Client: The target is an ATP-cone domain-containing protein from Oceanirhabdus.

Target sequence: MKVLKRNGSVQDFSIDKVKTSIRNAAEDTHKPITDGDVEILSRGIERRLESLMREEITSNDIFENTLLVLMKYRFYNLAKEYREGAMDR

Starting nanobody, numbered sequentially: EVQLVESGGGLVQPGGSLRLSCAASGFTDDFVQAAWFRQAPGKEREGVSGIILLLGSTYYADSVKGRFTISSDNAKNTVYLQMNSLRPEDTAVYYCARSDEYHDGIPAESSYTYWGKGTLVTVSS

This is the structural model for those sequences.
């Protein structure tokens, strides 16, 4: 699976980058996140992205599906922090 | 305390347009979903449209698709319903609702905890 960047470049999808984004967002919450939680969330995100059935996905695809998984598992504060970090002006 | 106040209702001719607003006040930071419902005289309240506030994804009842648009302004804690091509069967009291929990799919009425008092929309010649 490849990620199409805004500048037209293509990179391999990395689940480790998704996990890092989740952990970074979690640092701005008052609740610690466990390695087990990160694994469950990242696998859910990966399954959703794979279900798109596309060779190339965008950063927006990753952003939207990450937020949906975070809300589905009731990590609402984490979802808010993730959204703020990902939606730099 | 959370308060939701609808505004923008009124009398309009068929084919006309109205824009409803729903301003939220109090402790509003935790809302994740909002919706509009309506209740015509003698009928049960029905869902019209909804929005996932953090993502912006929307849904519509079949009877209003293509005519109504839900939107939000997070800075003003306000949700809107733009109603175009109004018909007499759109006559109802319109209610806004909010939830601090995410519900997959089209949420049932019982999924919404906070409700406004409603604003009347009358579509008549």
């Amino acid at each position: 699976m490849k990620v199409l960047k805004r500048n037209g470049s293509v990179q391999d999808f990395s689940i480790d980058k998704v996990k890092t984004s989740i952990r970074n967002a979690a640092e701005d919450t008052h609740k610690p996140i466990t390695d087990g939680d990160v694994e469950i969330l990242s696998r859910g995100i990966e399954r959703r992205l794979e279900s798109l059935m596309r060779e190339e996905i965008t950063s927006n695809d990753i952003f939207e599906n990450t937020l949906l998984v975070l809300m589905k598992y009731r990590f609402y504060n984490l979802a808010k922090e993730y959204r703020e970090g990902a939606m730099d002006r | 305390e959370v308060q939701l106040v609808e505004s923008g209702g009124g009398l309009v001719q068929p084919g006309g347009s109205l824009r409803l607003s729903c301003a939220a006040s109090g402790f509003t930071d935790d809302f994740v979903q909002a919706a509009w419902f309506r209740q015509a005289p003698g009928k049960e309240r029905e869902g019209v449209s909804g929005i996932i506030l953090l993502l912006g994804s929307t849904y519509y009842a079949d009877s209003v698709k293509g005519r109504f648009t839900i939107s939000s302004d997070n800075a003003k804690n306000t949700v809107y319903l733009q109603m175009n091509s109004l018909r007499p069967e759109d006559t109802a009291v319109y209610y806004c609702a909010r939830s601090d929990e995410y519900h997959d799919g089209i949420p049932a009425e019982s999924s919404y905890t906070y409700w406004g008092k409603g604003t009347l929309v009358t579509v008549s010649s």

Consultant: Every structure and outcome here is a computed prediction, not a measurement of binding.

Client: What does L54I do to the nanobody?

Consultant: It scores below the starting design, which remains the parent. In CDR2, L54 rests against the target's M71 and K80 and makes a backbone hydrogen bond to R83. With isoleucine, no reliable pose emerges. Both side chains are hydrophobic and equal in size, so branching nearer the backbone may fit poorly here.

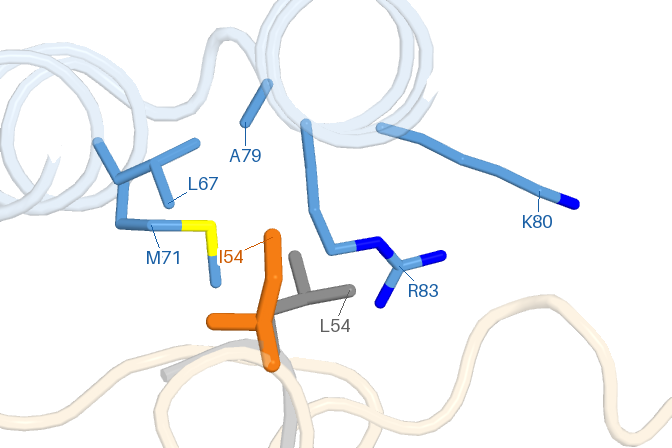
L54I near target M71, K80 and R83, with the old side chain gray, the new one orange and target residues blue. Each close-up shows one of several predicted models, with close polar atoms joined by dashes; only those that persist from model to model count as bonds in the text.

Client: And L55S+E101L?

Consultant: The modelled interaction gets weaker, so the parent stays. L55 lies against the target's E64, L67 and L68, while E101 in CDR3 forms a salt bridge with target R74. Serine gives up nonpolar surface and leucine gives up the charge, but the variant cannot be placed confidently, and the effects cannot be separated.

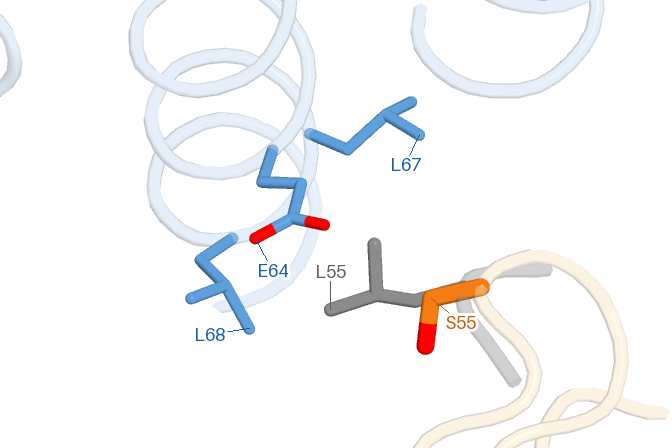
L55S overlaid on the parent's pose, near target E64, L67 and L68.

Client: What about L55G+Y102R?

Consultant: It scores below the parent and is dropped. Y102 in CDR3 sits against the target's L68, M71 and K72, with a backbone hydrogen bond to Y76. Arginine replaces its ring with a flexible, charged chain, and glycine removes the L55 side chain. Both could spoil hydrophobic packing, though the new pose is uncertain.

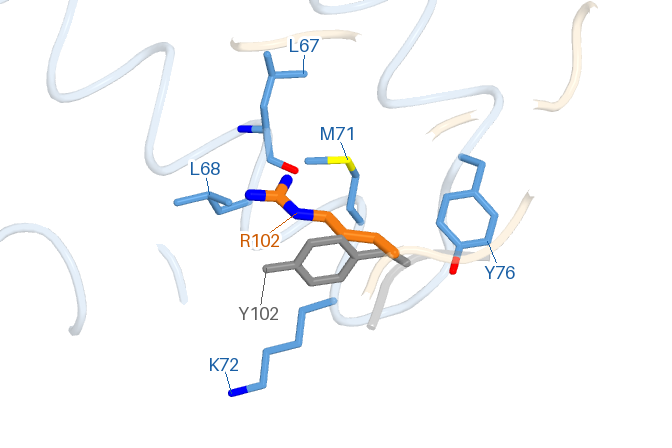
Y102R overlaid on the parent's pose, near target L68, M71, K72 and Y76.

Client: How does V32K+I52V+S57K fare?

Consultant: The modelled interaction gets stronger, making this the parent. K32 in CDR1 and V52 in CDR2 preserve contacts with target Y76 and M71, respectively. S57 had no steady partner, whereas K57 forms a salt bridge with target E64 and leans on L68, suiting lysine's charged tip and nonpolar stem. Elsewhere, L54 gains contact with target A79, and D29 loses its backbone hydrogen bond to target K80. K57 is a plausible contributor, but this step does not isolate it.

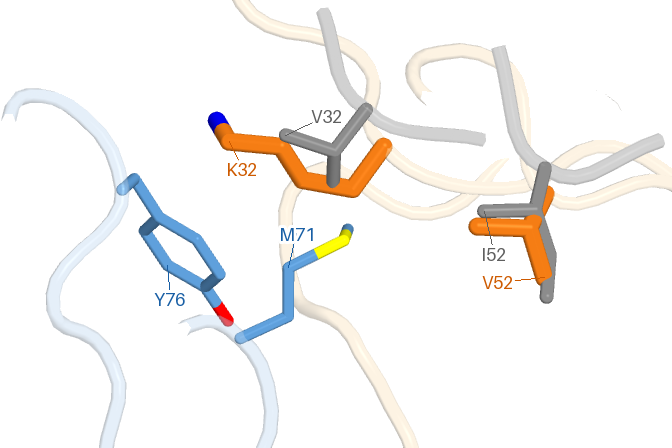
V32K and I52V beside target M71 and Y76.

Client: What happens with E101M+Y102A?

Consultant: It scores far below the new parent and is discarded. In that parent, E101 pairs with target R74 and hydrogen-bonds to Y76. Y102 nestles among target L68, M71, K72 and Y76, with backbone hydrogen bonds to R74 and Y76. The variant has no dependable pose; alanine probably leaves the ring's space unfilled, while methionine cannot form the salt bridge.

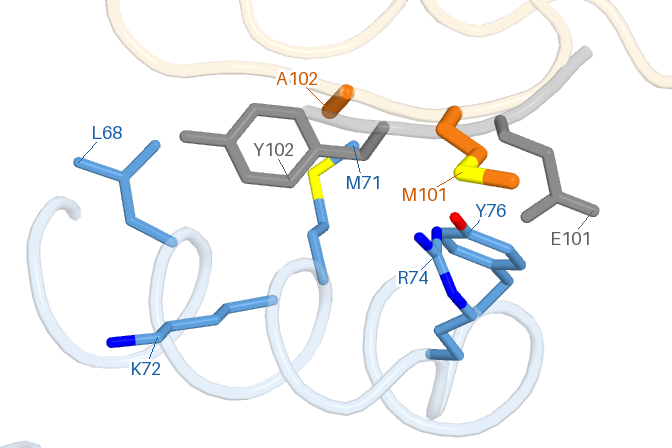
Y102A and E101M overlaid on the parent's pose, near target M71, R74 and Y76.

Client: And K57D+Y102L?

Consultant: The modelled interaction gets much weaker, and the parent stands. Aspartate would put a negative charge near the target's acidic E64, and leucine lacks tyrosine's broad, flat face. Either might hurt, but there is no trustworthy pose to inspect.

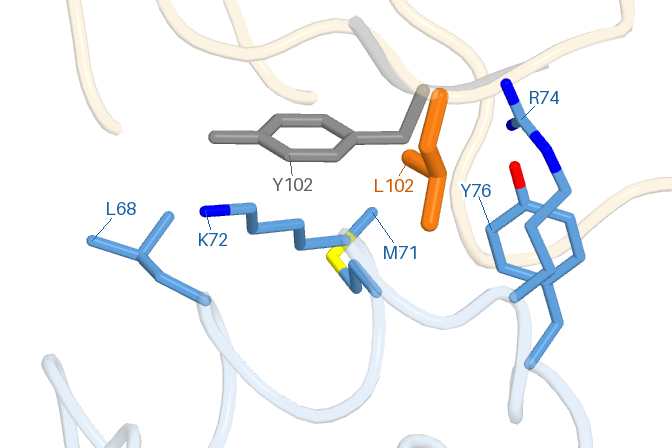
Y102L overlaid on the parent's pose, near target L68, M71, K72 and Y76.

Client: What of E101W+Y102I?

Consultant: This pair scores far below the parent, so neither edit is kept. Bulky tryptophan replaces the acid facing target R74, and branched isoleucine replaces the ring beside target M71. Placement is again uncertain, but hydrophobic character alone seems insufficient across these positions.

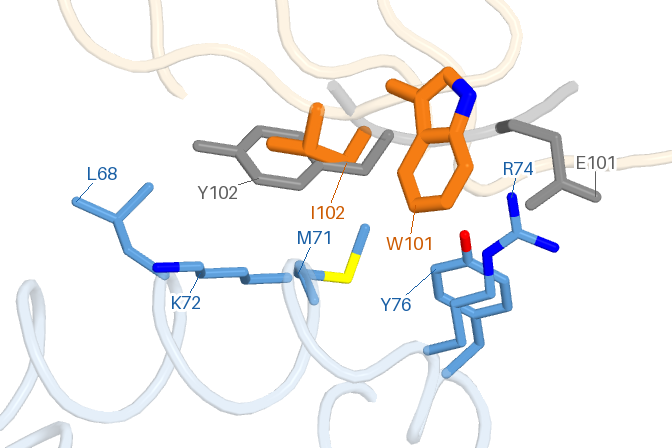
Y102I and E101W near target M71, R74 and Y76.

Client: How about D29N+L55V+Y102E?

Consultant: The modelled interaction is much weaker, leaving the parent unchanged. D29 has no steady contact to lose. Valine shortens the reach of position 55 toward target L67 and L68, and glutamate would bring charge to the largely nonpolar patch under Y102. These are inferences, since the variant finds no convincing pose.

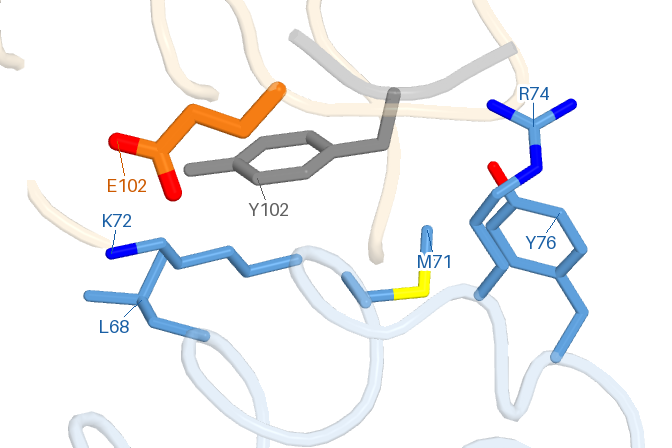
Y102E near target L68, M71, K72 and Y76.

Client: What does D29S do alone?

Consultant: It scores above the parent and is carried forward. This CDR1 edit trades an acid for a small, neutral side chain. Neither holds a steady contact with the target, so the contacts do not explain the gain.

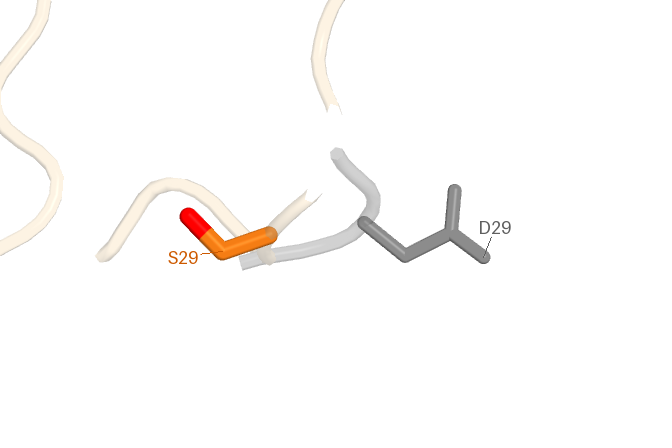
D29S, with no target residue close enough to draw.

Client: And D104E+P107L?

Consultant: The modelled interaction strengthens, and both CDR3 edits join the parent. D104 forms a salt bridge with target R48. E104 keeps it, adds another with target K72 and lies along that lysine, probably thanks to its extra methylene. Position 107 has no steady partner before or after, and Y102 loses its packing against target Y76. The contacts point to E104, but an effect of removing proline cannot be excluded.

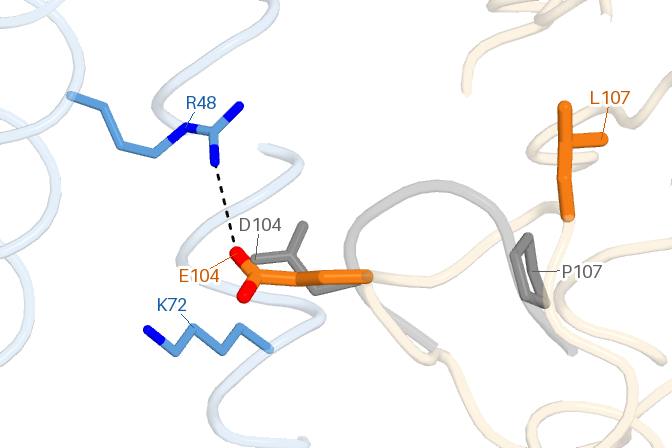
D104E and P107L, with target R48 and K72.

Client: What comes of E101G+H103S?

Consultant: It scores below the parent and is set aside. Glycine only grazes target R74 and Y76, losing the salt bridge and hydrogen bond. Serine loses histidine's faint contact with R74, and the binder's Y102 loses its backbone hydrogen bond to that arginine. Reduced packing or a looser CDR3 could be responsible.

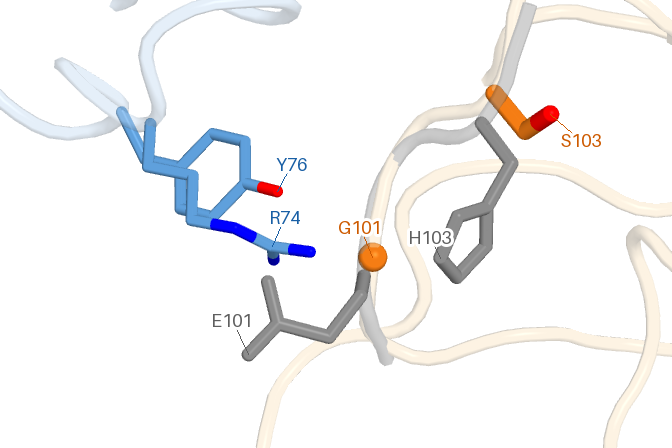
E101G and H103S near target R74 and Y76.

Client: How does K57R+Y102M compare?

Consultant: It scores far below the parent, which is retained. Arginine keeps the positive charge that pairs with target E64, whereas methionine gives up the ring against target L68, M71 and K72. That casts suspicion on Y102M, although no reliable pose is available and arginine's shape could also matter.

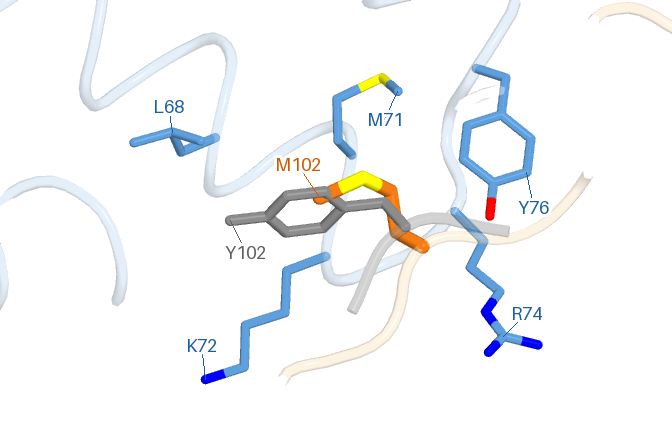
Y102M near target L68, M71 and K72.

Client: And L55T+Y59P?

Consultant: The modelled interaction weakens sharply, so both edits are dropped. L55 touches target F63, E64 and L68 in this parent; the smaller, more polar threonine meets L67 and L68. Proline loses Y59's glancing contact with target L68 and may distort the backbone. The binder's K57 also loses its salt bridge to target E64 and sits near the like-charged R48, suggesting that CDR2 is less well seated.

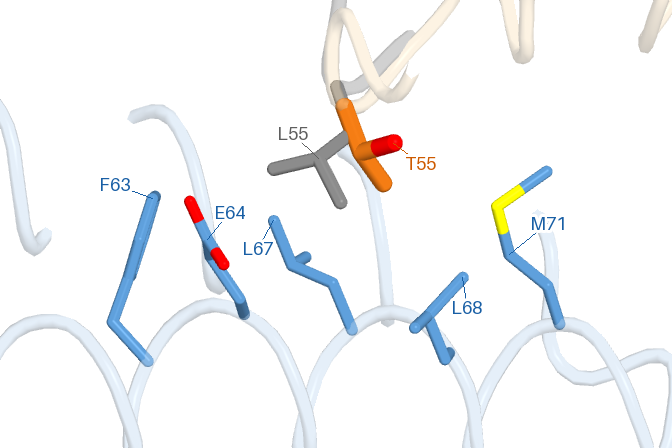
L55T near target F63, E64, L67 and L68.

Client: What about Q33I+G56S?

Consultant: This step scores above the parent and replaces it. Neither position, in CDR1 and CDR2 respectively, steadily touches the target before or after. Elsewhere, L55 trades target F63 for L67, K57 regains packing against target L68, and Y102 regains it against target Y76 as E101 loses it. The benefit may come indirectly through loop shape, from either edit or both.

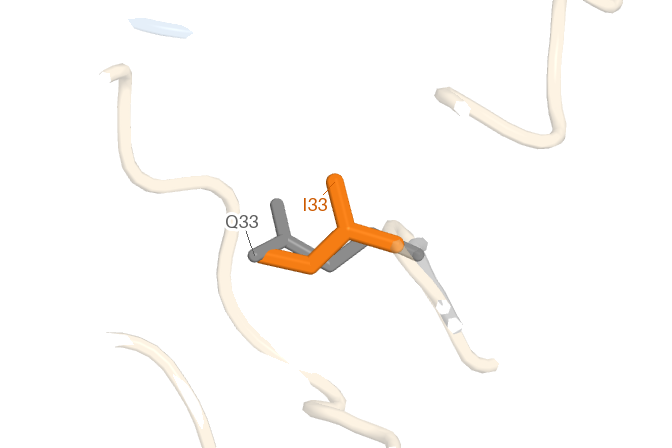
Q33I, with no target residue near enough to show.

Client: What does D30V change?

Consultant: It scores about level with the parent, so D30 stays. Valine loses this CDR1 residue's salt bridge to target K80 and makes no steady replacement contact. That bridge apparently adds little, perhaps because water can satisfy both charges.

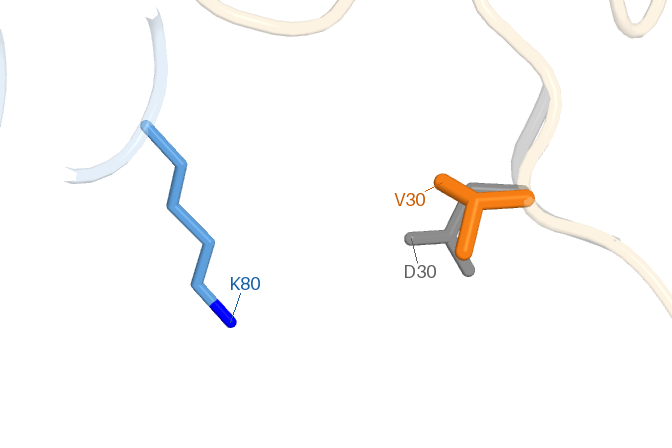
D30V beside target K80.

Client: And E101V?

Consultant: The modelled interaction is essentially unchanged, and the parent keeps E101. Valine loses the salt bridge to target R74 and the hydrogen bond to Y76, yet still rests against R74. Packing may therefore be enough here, and the earlier losses involving E101 cannot simply be blamed on its missing charge.

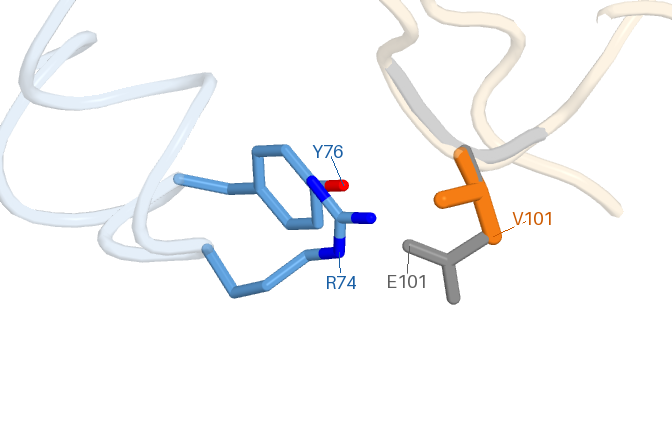
E101V beside target R74 and Y76.

Client: Which design is best overall?

Consultant: The one carrying D29S+V32K+Q33I+I52V+G56S+S57K+D104E+P107L. It scores far above the start, with a confidently predicted interface.

Its sequence: EVQLVESGGGLVQPGGSLRLSCAASGFTSDFKIAAWFRQAPGKEREGVSGIVLLLSKTYYADSVKGRFTISSDNAKNTVYLQMNSLRPEDTAVYYCARSDEYHEGILAESSYTYWGKGTLVTVSS

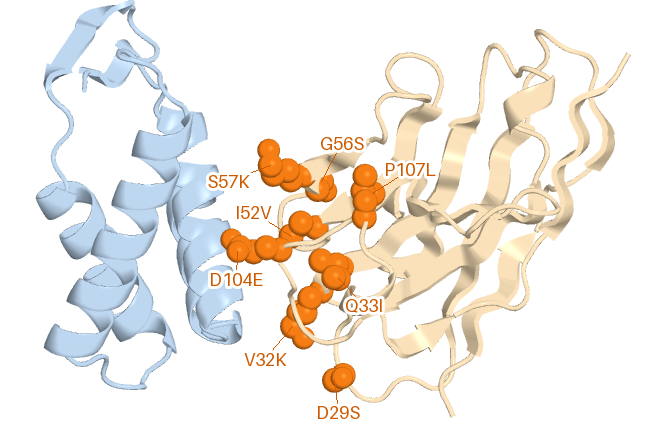
The final complex, with the target pale blue, the binder pale orange and side chains changed from the start as orange spheres.

Client: What does this target want from a binder?

Consultant: The predictions favor covering the target's helical patch around L67, L68, M71 and Y76 with leucines at binder positions 54 and 55 and tyrosine at 102, supported by K32 and V52. Around that core, they favor complementary charges: K57 facing target E64, and E104 reaching target R48 and K72, though each arrived with other edits. The binder's acids at 30 and 101 appear optional, as valine is tolerated at either, and serine is preferred to aspartate at 29.

The predictions argue against isoleucine at 54, smaller residues at 55 and replacing Y102, although edits at 55 and 102 never came alone. Aspartate at 57, proline at 59 and glycine at 101 deserve caution on similarly shared evidence.